User: The target is the FeS assembly protein IscX.

Target sequence: MNHFEPPIKWSDHEDIAMALYEKFGDDFSEAKIYRIRFTELLEWVLSLPNFEGTREQSTEGHLEQIQAKWVYEWRDNQ

Starting nanobody, numbered sequentially along the chain: EVQLVESGGGVVQPGGSLRLSCAASGFPLSSYNTYWYRQAAGIERELIASILRSGRIMYVDSVKGRFTISRDNSENTMYLQMNSLRAEDTGLYYCARRVFIAAGRGRGVGVVYFYWGQGTLVTVSS

Modelled complex:
């Protein structure tokens, strides 16, 4: 079944976090998510297939919100 | 038990309007990405509109400007307002819920499921 995925921008923190949780699953717990270096997290976000933001648009604030939302996504699925 | 029940379909003339409802039970609509699909005879189901858990709304180009998706969380019901209906809008209309189920630690990637309603028929004819 063909499924249209909407594009994701840097401000779409919850959608990014959901995509990261689906990619890494339960192998990433709260502690592991918080230990991710921002240089790695940046590359993972840029690599999401429907992501339309650029490296130059990234900020620590975006990455912090994505981490926090990813932890919430992990918690909500336990 | 998770259920989605569509209603509001019927026969309408071109240029007319219909409002479809998708009543959900067993889960809150606001916690999931949810969608309207349609299926004409002899064609695979096609996505027409979505409202994501985040509240973001997306439409395919063929319905943009004519259809409006909405969600009433207190009634746990999703709606599709269809205006300026055309003969090509004829088909069976389904609502759907997307669910991701993780595989568990060390067990690989998870799976995505869609839960579907039974559909409501829309016929646009003179």
């Amino acid at each position: 079944m063909n499924h249209f995925e909407p594009p994701i921008k840097w401000s779409d923190h919850e959608d990014i976090a959901m995509a990261l949780y689906e990619k890494f699953g339960d192998d990433f717990s709260e502690a592991k998510i918080y230990r991710i270096r921002f240089t790695e997290l940046l590359e993972w976000v840029l690599s999401l297939p429907n992501f339309e933001g650029t490296r130059e648009q990234s900020t620590e604030g975006h990455l912090e919100q994505i981490q926090a939302k990813w932890v919430y996504e992990w918690r909500d699925n336990q | 038990e998770v259920q989605l029940v569509e209603s509001g379909g019927g026969v309408v003339q071109p240029g007319g309007s219909l409002r479809l409802s998708c009543a959900a039970s067993g889960f809150p609509l606001s916690s999931y990405n949810t969608y309207w699909y349609r299926q004409a005879a002899g064609i695979e189901r096609e996505l027409i509109a979505s409202i994501l858990r985040s509240g973001r709304i997306m439409y395919v180009d063929s319905v943009k400007g004519r259809f409006t998706i909405s969600r009433d969380n207190s009634e746990n019901t999703m709606y599709l307002q269809m205006n300026s209906l055309r003969a090509e809008d004829t088909g069976l209309y389904y609502c759907a819920r997307r669910v991701f189920i993780a595989a568990g630690r060390g067990r690989g990637v998870g799976v995505v499921y869609f839960y579907w309603g039974q559909g409501t028929l829309v016929t646009v004819s003179s």

Model: All structures and outcomes here are computed predictions, with no experimental check behind them.

User: The first trial makes two mutations in the binder, Y35->L and A102->P. What happens?

Model: Y35, in CDR1, has no steady contact with the target, and A102, in CDR3, only grazes target Y21 and D26. The pair ranks better and becomes the working design. L35 packs against target P6, while P102 keeps the same light contacts. In the binder's framework, Y37 gains a hydrogen bond to the backbone of target F4, and L47 meets target E5 and P6. A smaller residue at 35 may let this target loop settle closer, though neither mutation can be credited alone.

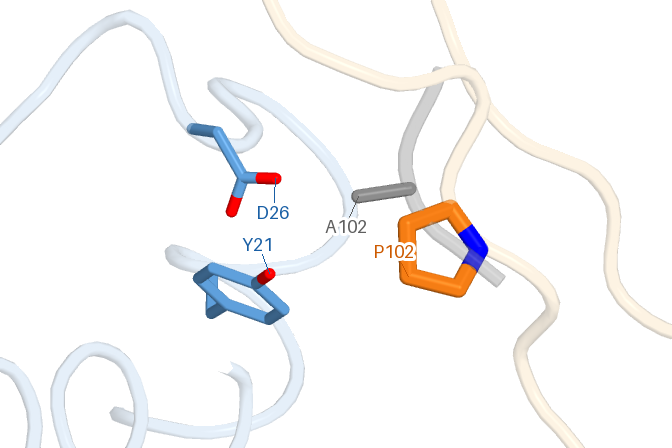
A102->P is shown beside target Y21 and D26, with the old side chain gray, the new one orange and target residues blue. These views use one predicted model apiece and draw its polar contacts as dashes; the text counts only contacts that most of the models share.

User: What about F114->L?

Model: F114, in CDR3, rests against target F4. With leucine, computed binding drops sharply, so phenylalanine stays. The variant has no reliable pose from which to read contacts, but leucine may be a poor substitute for a broad ring against another aromatic side chain.

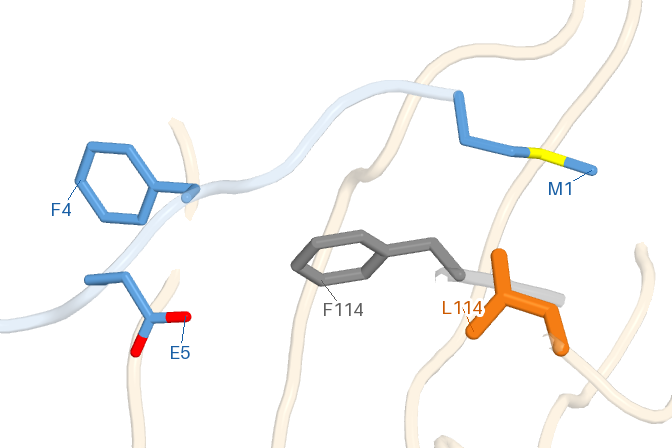
F114->L is shown with target M1, F4 and E5.

User: How does R56->Y fare?

Model: R56, in CDR2, forms salt bridges with target D12 and D15, packs against D12 and hydrogen-bonds to the backbone of P7, though it lies near the like charge of target K9. The mutation ranks far worse and is dropped. The binder can no longer be placed with confidence, probably because neutral tyrosine cannot replace a positive charge between two aspartates.

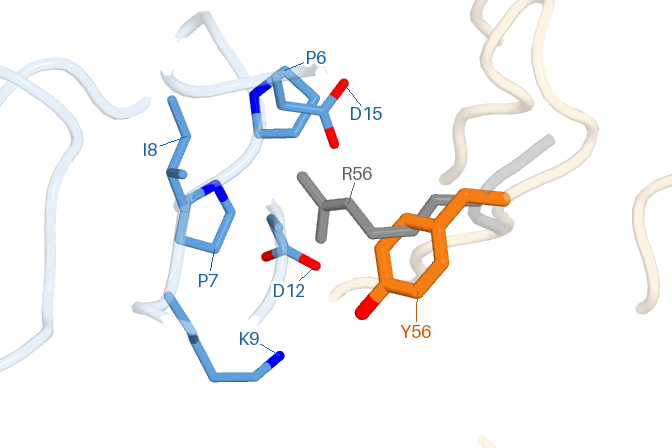
R56->Y is laid onto the earlier pose, near target P7, K9, D12 and D15.

User: And R56->Y together with M58->L?

Model: Beside R56 and its salt bridges, M58 of CDR2 lies against target P6 and P7. This pair also ranks far worse than the working design, and neither mutation is kept. No dependable pose emerges. Losing the arginine could account for that by itself, so the trial says little about leucine at 58.

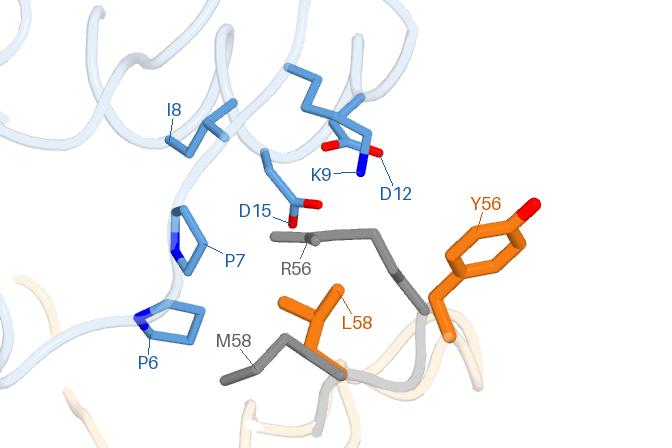
R56->Y and M58->L are laid onto the earlier pose, near target P6, P7, D12 and D15.

User: What does F100->W do?

Model: F100, in CDR3, packs against Y21 and E22 on a target helix. Computed binding goes down steeply, and the working design is unchanged. The pose is too uncertain to give new contacts, but the larger double ring may not fit against the helix.

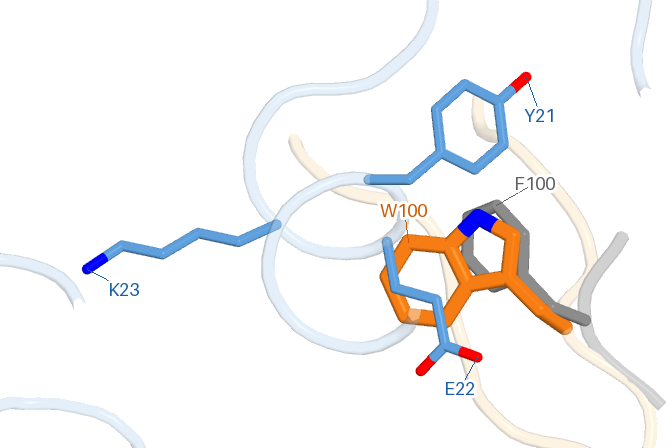
F100->W is overlaid on the earlier pose beside target Y21, E22 and K23.

User: And F100->V?

Model: This replaces the same ring on target Y21 and E22 with a small, branched side chain. It ranks far worse too, and is set aside. There is no trustworthy pose, but hydrophobic character alone seems insufficient, and valine may lack the reach.

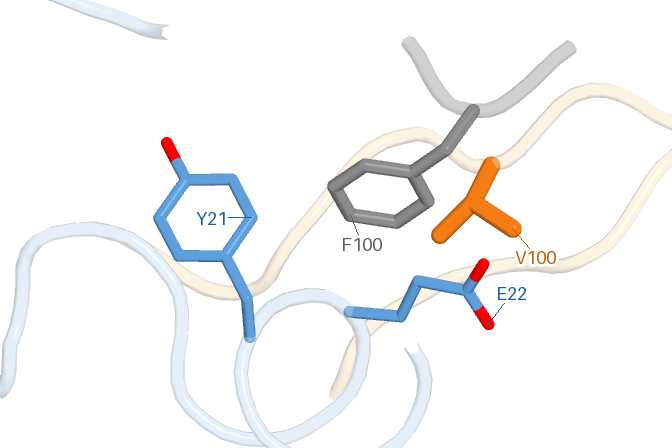
F100->V is shown with target Y21 and E22.

User: What about F100->N?

Model: Here a small polar amide replaces the ring that meets target Y21 and E22. Computed binding again falls a long way, with no clear placement of the binder, so F100 stays. Together, these substitutions suggest that the site favors phenylalanine's particular size and flat, nonpolar face.

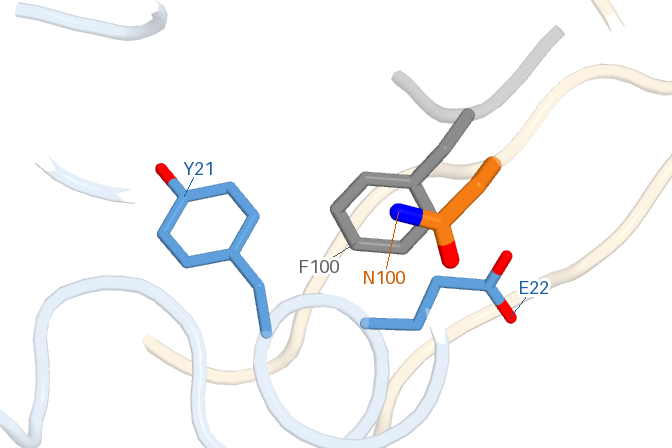
F100->N appears next to target Y21 and E22.

User: What comes of combining R56->Y with F100->H?

Model: Binder R56 pairs with target D12 and D15, while F100 covers target Y21 and E22. The combination ranks far worse and is not carried forward. Its pose is unreliable, and since R56->Y does comparable harm alone, histidine's own effect cannot be separated out.

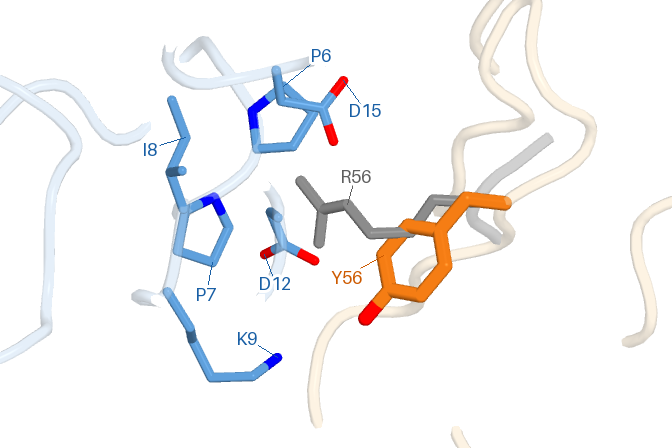
R56->Y is overlaid on the earlier pose with target P7, K9, D12 and D15.

User: How does L35->N turn out?

Model: L35, in CDR1, sits against target P6. With asparagine, computed binding goes up, and this becomes the working design. N35 only brushes target F4, while binder V109 gains packing with target F24 and G25. The local contacts do not explain the gain. Tyrosine, leucine and asparagine taken together hint that less bulk suits position 35, and that its hydrophobic contact is dispensable.

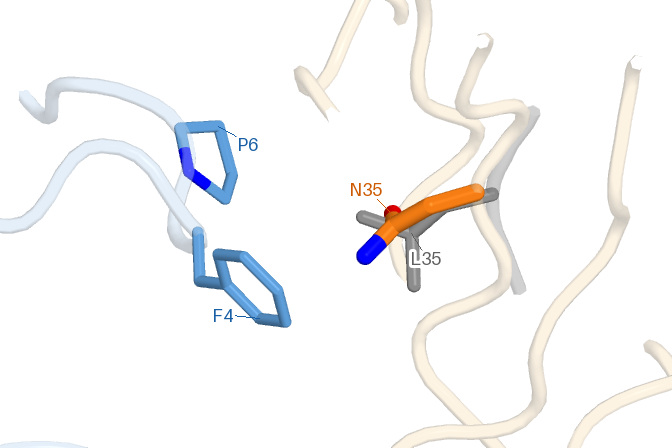
L35->N is shown with target F4 and P6.

User: What happens with R98->K?

Model: R98, in CDR3, packs against target E5 and forms salt bridges with E5 and E22. The lysine variant ranks worse, so arginine stays. K98 keeps those contacts, but others shift. Binder R56 loses its salt bridge to target D15, and S54 its packing with target E14, while binder N33 and the G104 backbone gain hydrogen bonds to target D15 and D26, respectively. The shorter lysine may reach the same partners at some cost to the fit of CDR2.

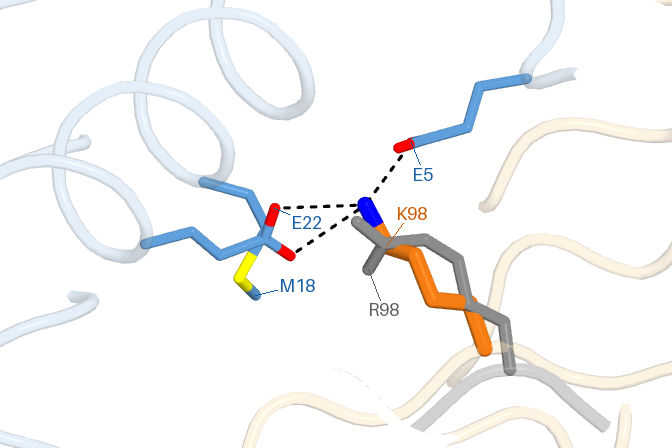
R98->K is shown among target E5, M18 and E22.

User: What about P102->I with G104->L?

Model: Both sit in CDR3, where P102 lightly touches target Y21, D26 and N77, and G104 grazes target D26. Computed binding goes far down, and both mutations are dropped. Neither new residue holds a steady contact. Binder G106 loses its backbone hydrogen bond to target D27, and V109 leaves target F24 and G25. Proline restricts a backbone and glycine permits unusual turns, so replacing either or both probably reshapes the loop.

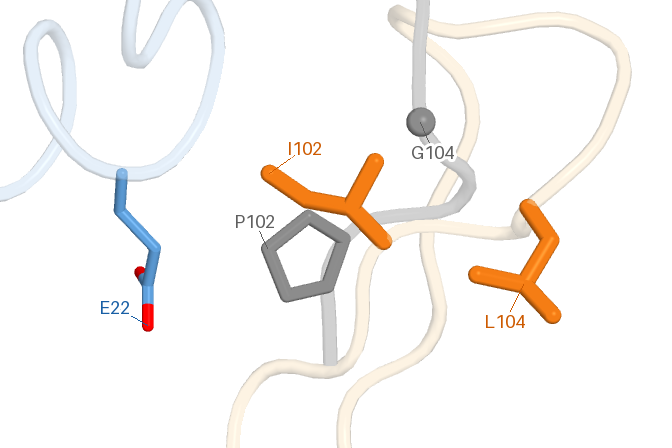
P102->I and G104->L are shown with target E22, with the old binder laid onto the new pose.

User: And G106->K?

Model: G106, also in CDR3, hydrogen-bonds through its backbone to target D27. The mutation ranks worse, so glycine remains. K106 finds no lasting partner, and binder V109 again loses target F24 and G25. A positive charge might seem suited to this acidic loop, but the backbone shape that glycine allows appears to matter more.

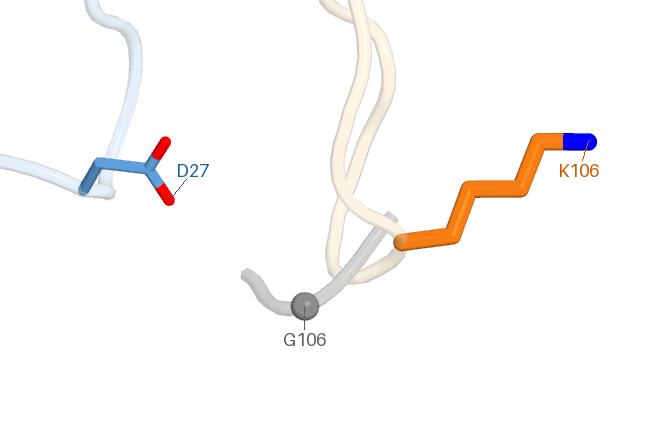
G106->K is shown with target D27.

User: What does M58->Y do?

Model: M58, in CDR2, lies on target P6 and P7. Tyrosine ranks better and joins the working design. Y58 covers the same prolines, and binder F114 gains contact with target E5, while V109 gives up target F24 and G25. Aromatic rings often stack well on proline, which is a plausible reason for the gain.

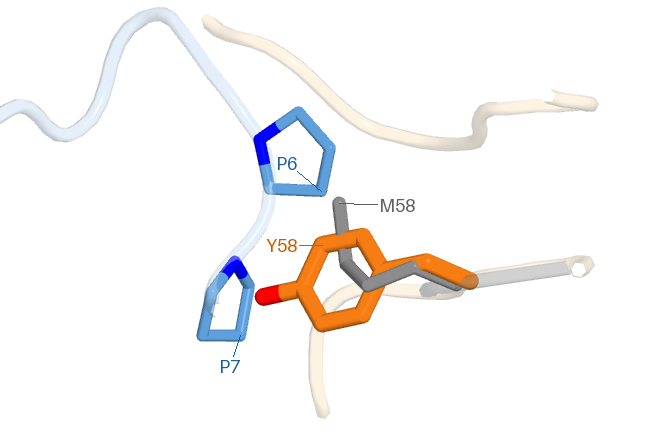
M58->Y is shown beside target P6 and P7.

User: How about V109->T?

Model: V109, in CDR3, now only skims target K23. Computed binding stays about level, and the working design keeps valine. T109 lightly touches target E22 and K23, and binder F100 loses its packing with target Y21. Position 109 seems peripheral enough to accept a polar side chain of similar shape.

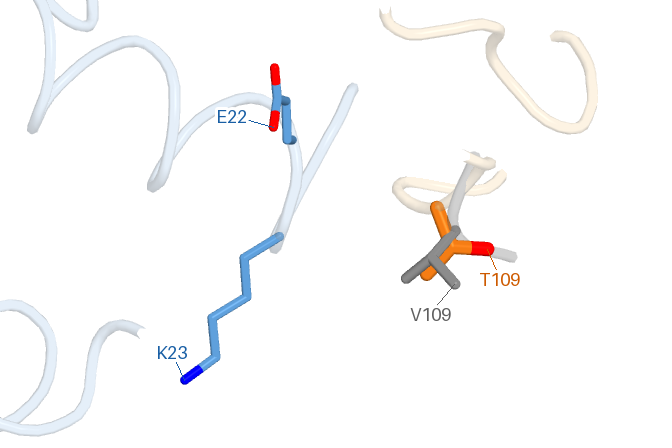
V109->T appears with target E22 and K23.

User: What happens when R98->K is paired with V112->I?

Model: Binder R98 bridges target E5 and E22, and V112, in CDR3, just reaches that same E22. The pair ranks about the same as the working design and is not adopted. K98 keeps both salt bridges, and I112 packs against target E22. Binder V109 gains target K23 and F24, while framework W116 loses target F4. The added packing may offset a cost of lysine, but position 58 has also changed since R98->K was tried alone, so that is uncertain.

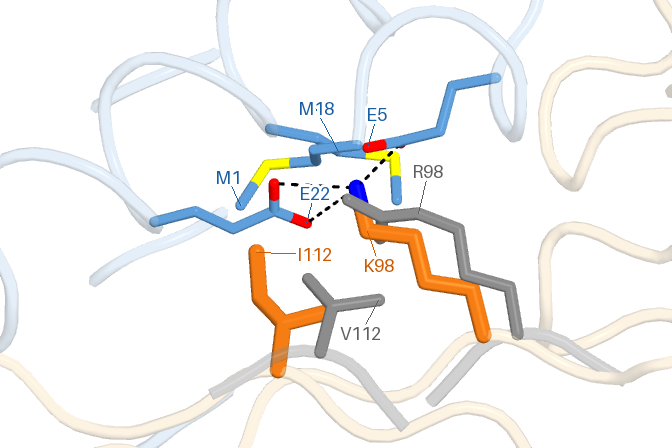
R98->K and V112->I are shown with target M1, E5, M18 and E22.

User: And R53->Y with Y58->I?

Model: In CDR2, R53 forms salt bridges with target E14 and E73, and Y58 rests on target P6 and P7. Computed binding falls heavily, so the working design stands. The variant has no convincing pose. It removes both a charge facing two glutamates and a ring facing two prolines, and either loss or both could be responsible.

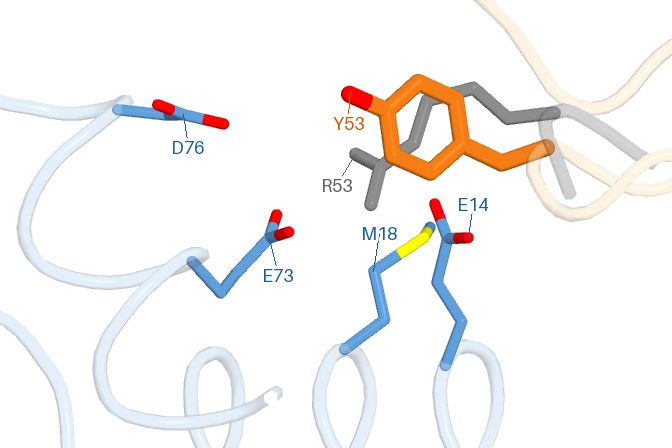
R53->Y is laid onto the earlier pose, near target E14, M18, E73 and D76.

User: Which design ranks best overall?

Model: It is the working design as it stands after M58->Y. It ranks far better than the start, has a confidently predicted interface, and differs from the start by Y35->N, M58->Y and A102->P.

Its sequence: EVQLVESGGGVVQPGGSLRLSCAASGFPLSSYNTNWYRQAAGIERELIASILRSGRIYYVDSVKGRFTISRDNSENTMYLQMNSLRAEDTGLYYCARRVFIPAGRGRGVGVVYFYWGQGTLVTVSS

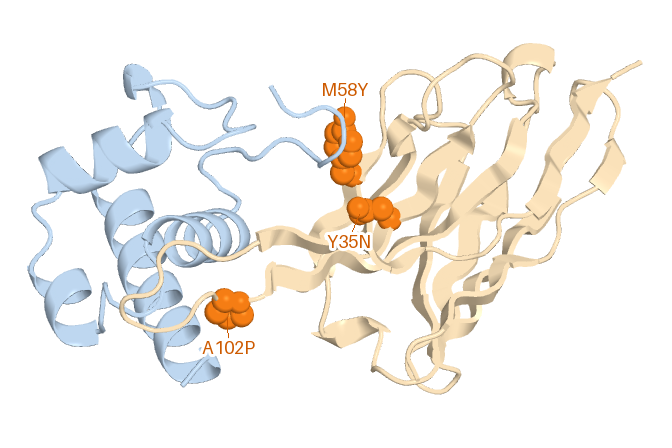
The whole final complex is shown with the target pale blue, the binder pale orange and the side chains that differ from the start as orange spheres.

User: What does this target want from a binder?

Model: The predictions favor positive charges facing its acidic residues: binder R53 at target E14 and E73, R56 at target D12 and D15, and R98 at target E5 and E22. They also favor aromatic packing, with binder Y58 on target P6 and P7, F100 on target Y21 and E22, and F114 on target F4 and E5. Binder Y37, L47, L52 and W116 add contacts along the target loop from F4 to P6, while binder S54 and R105 hydrogen-bond to target D15 and Q78, respectively.

Elsewhere in the binder, the predictions favor a small polar asparagine at 35 and a CDR3 that retains P102, G104 and G106, whose shape probably supports the backbone bond to target D27. Position 109 tolerates threonine. They argue against tyrosine at 56, leucine at 114, lysine at 106 or on its own at 98, and a larger, smaller or polar replacement for F100.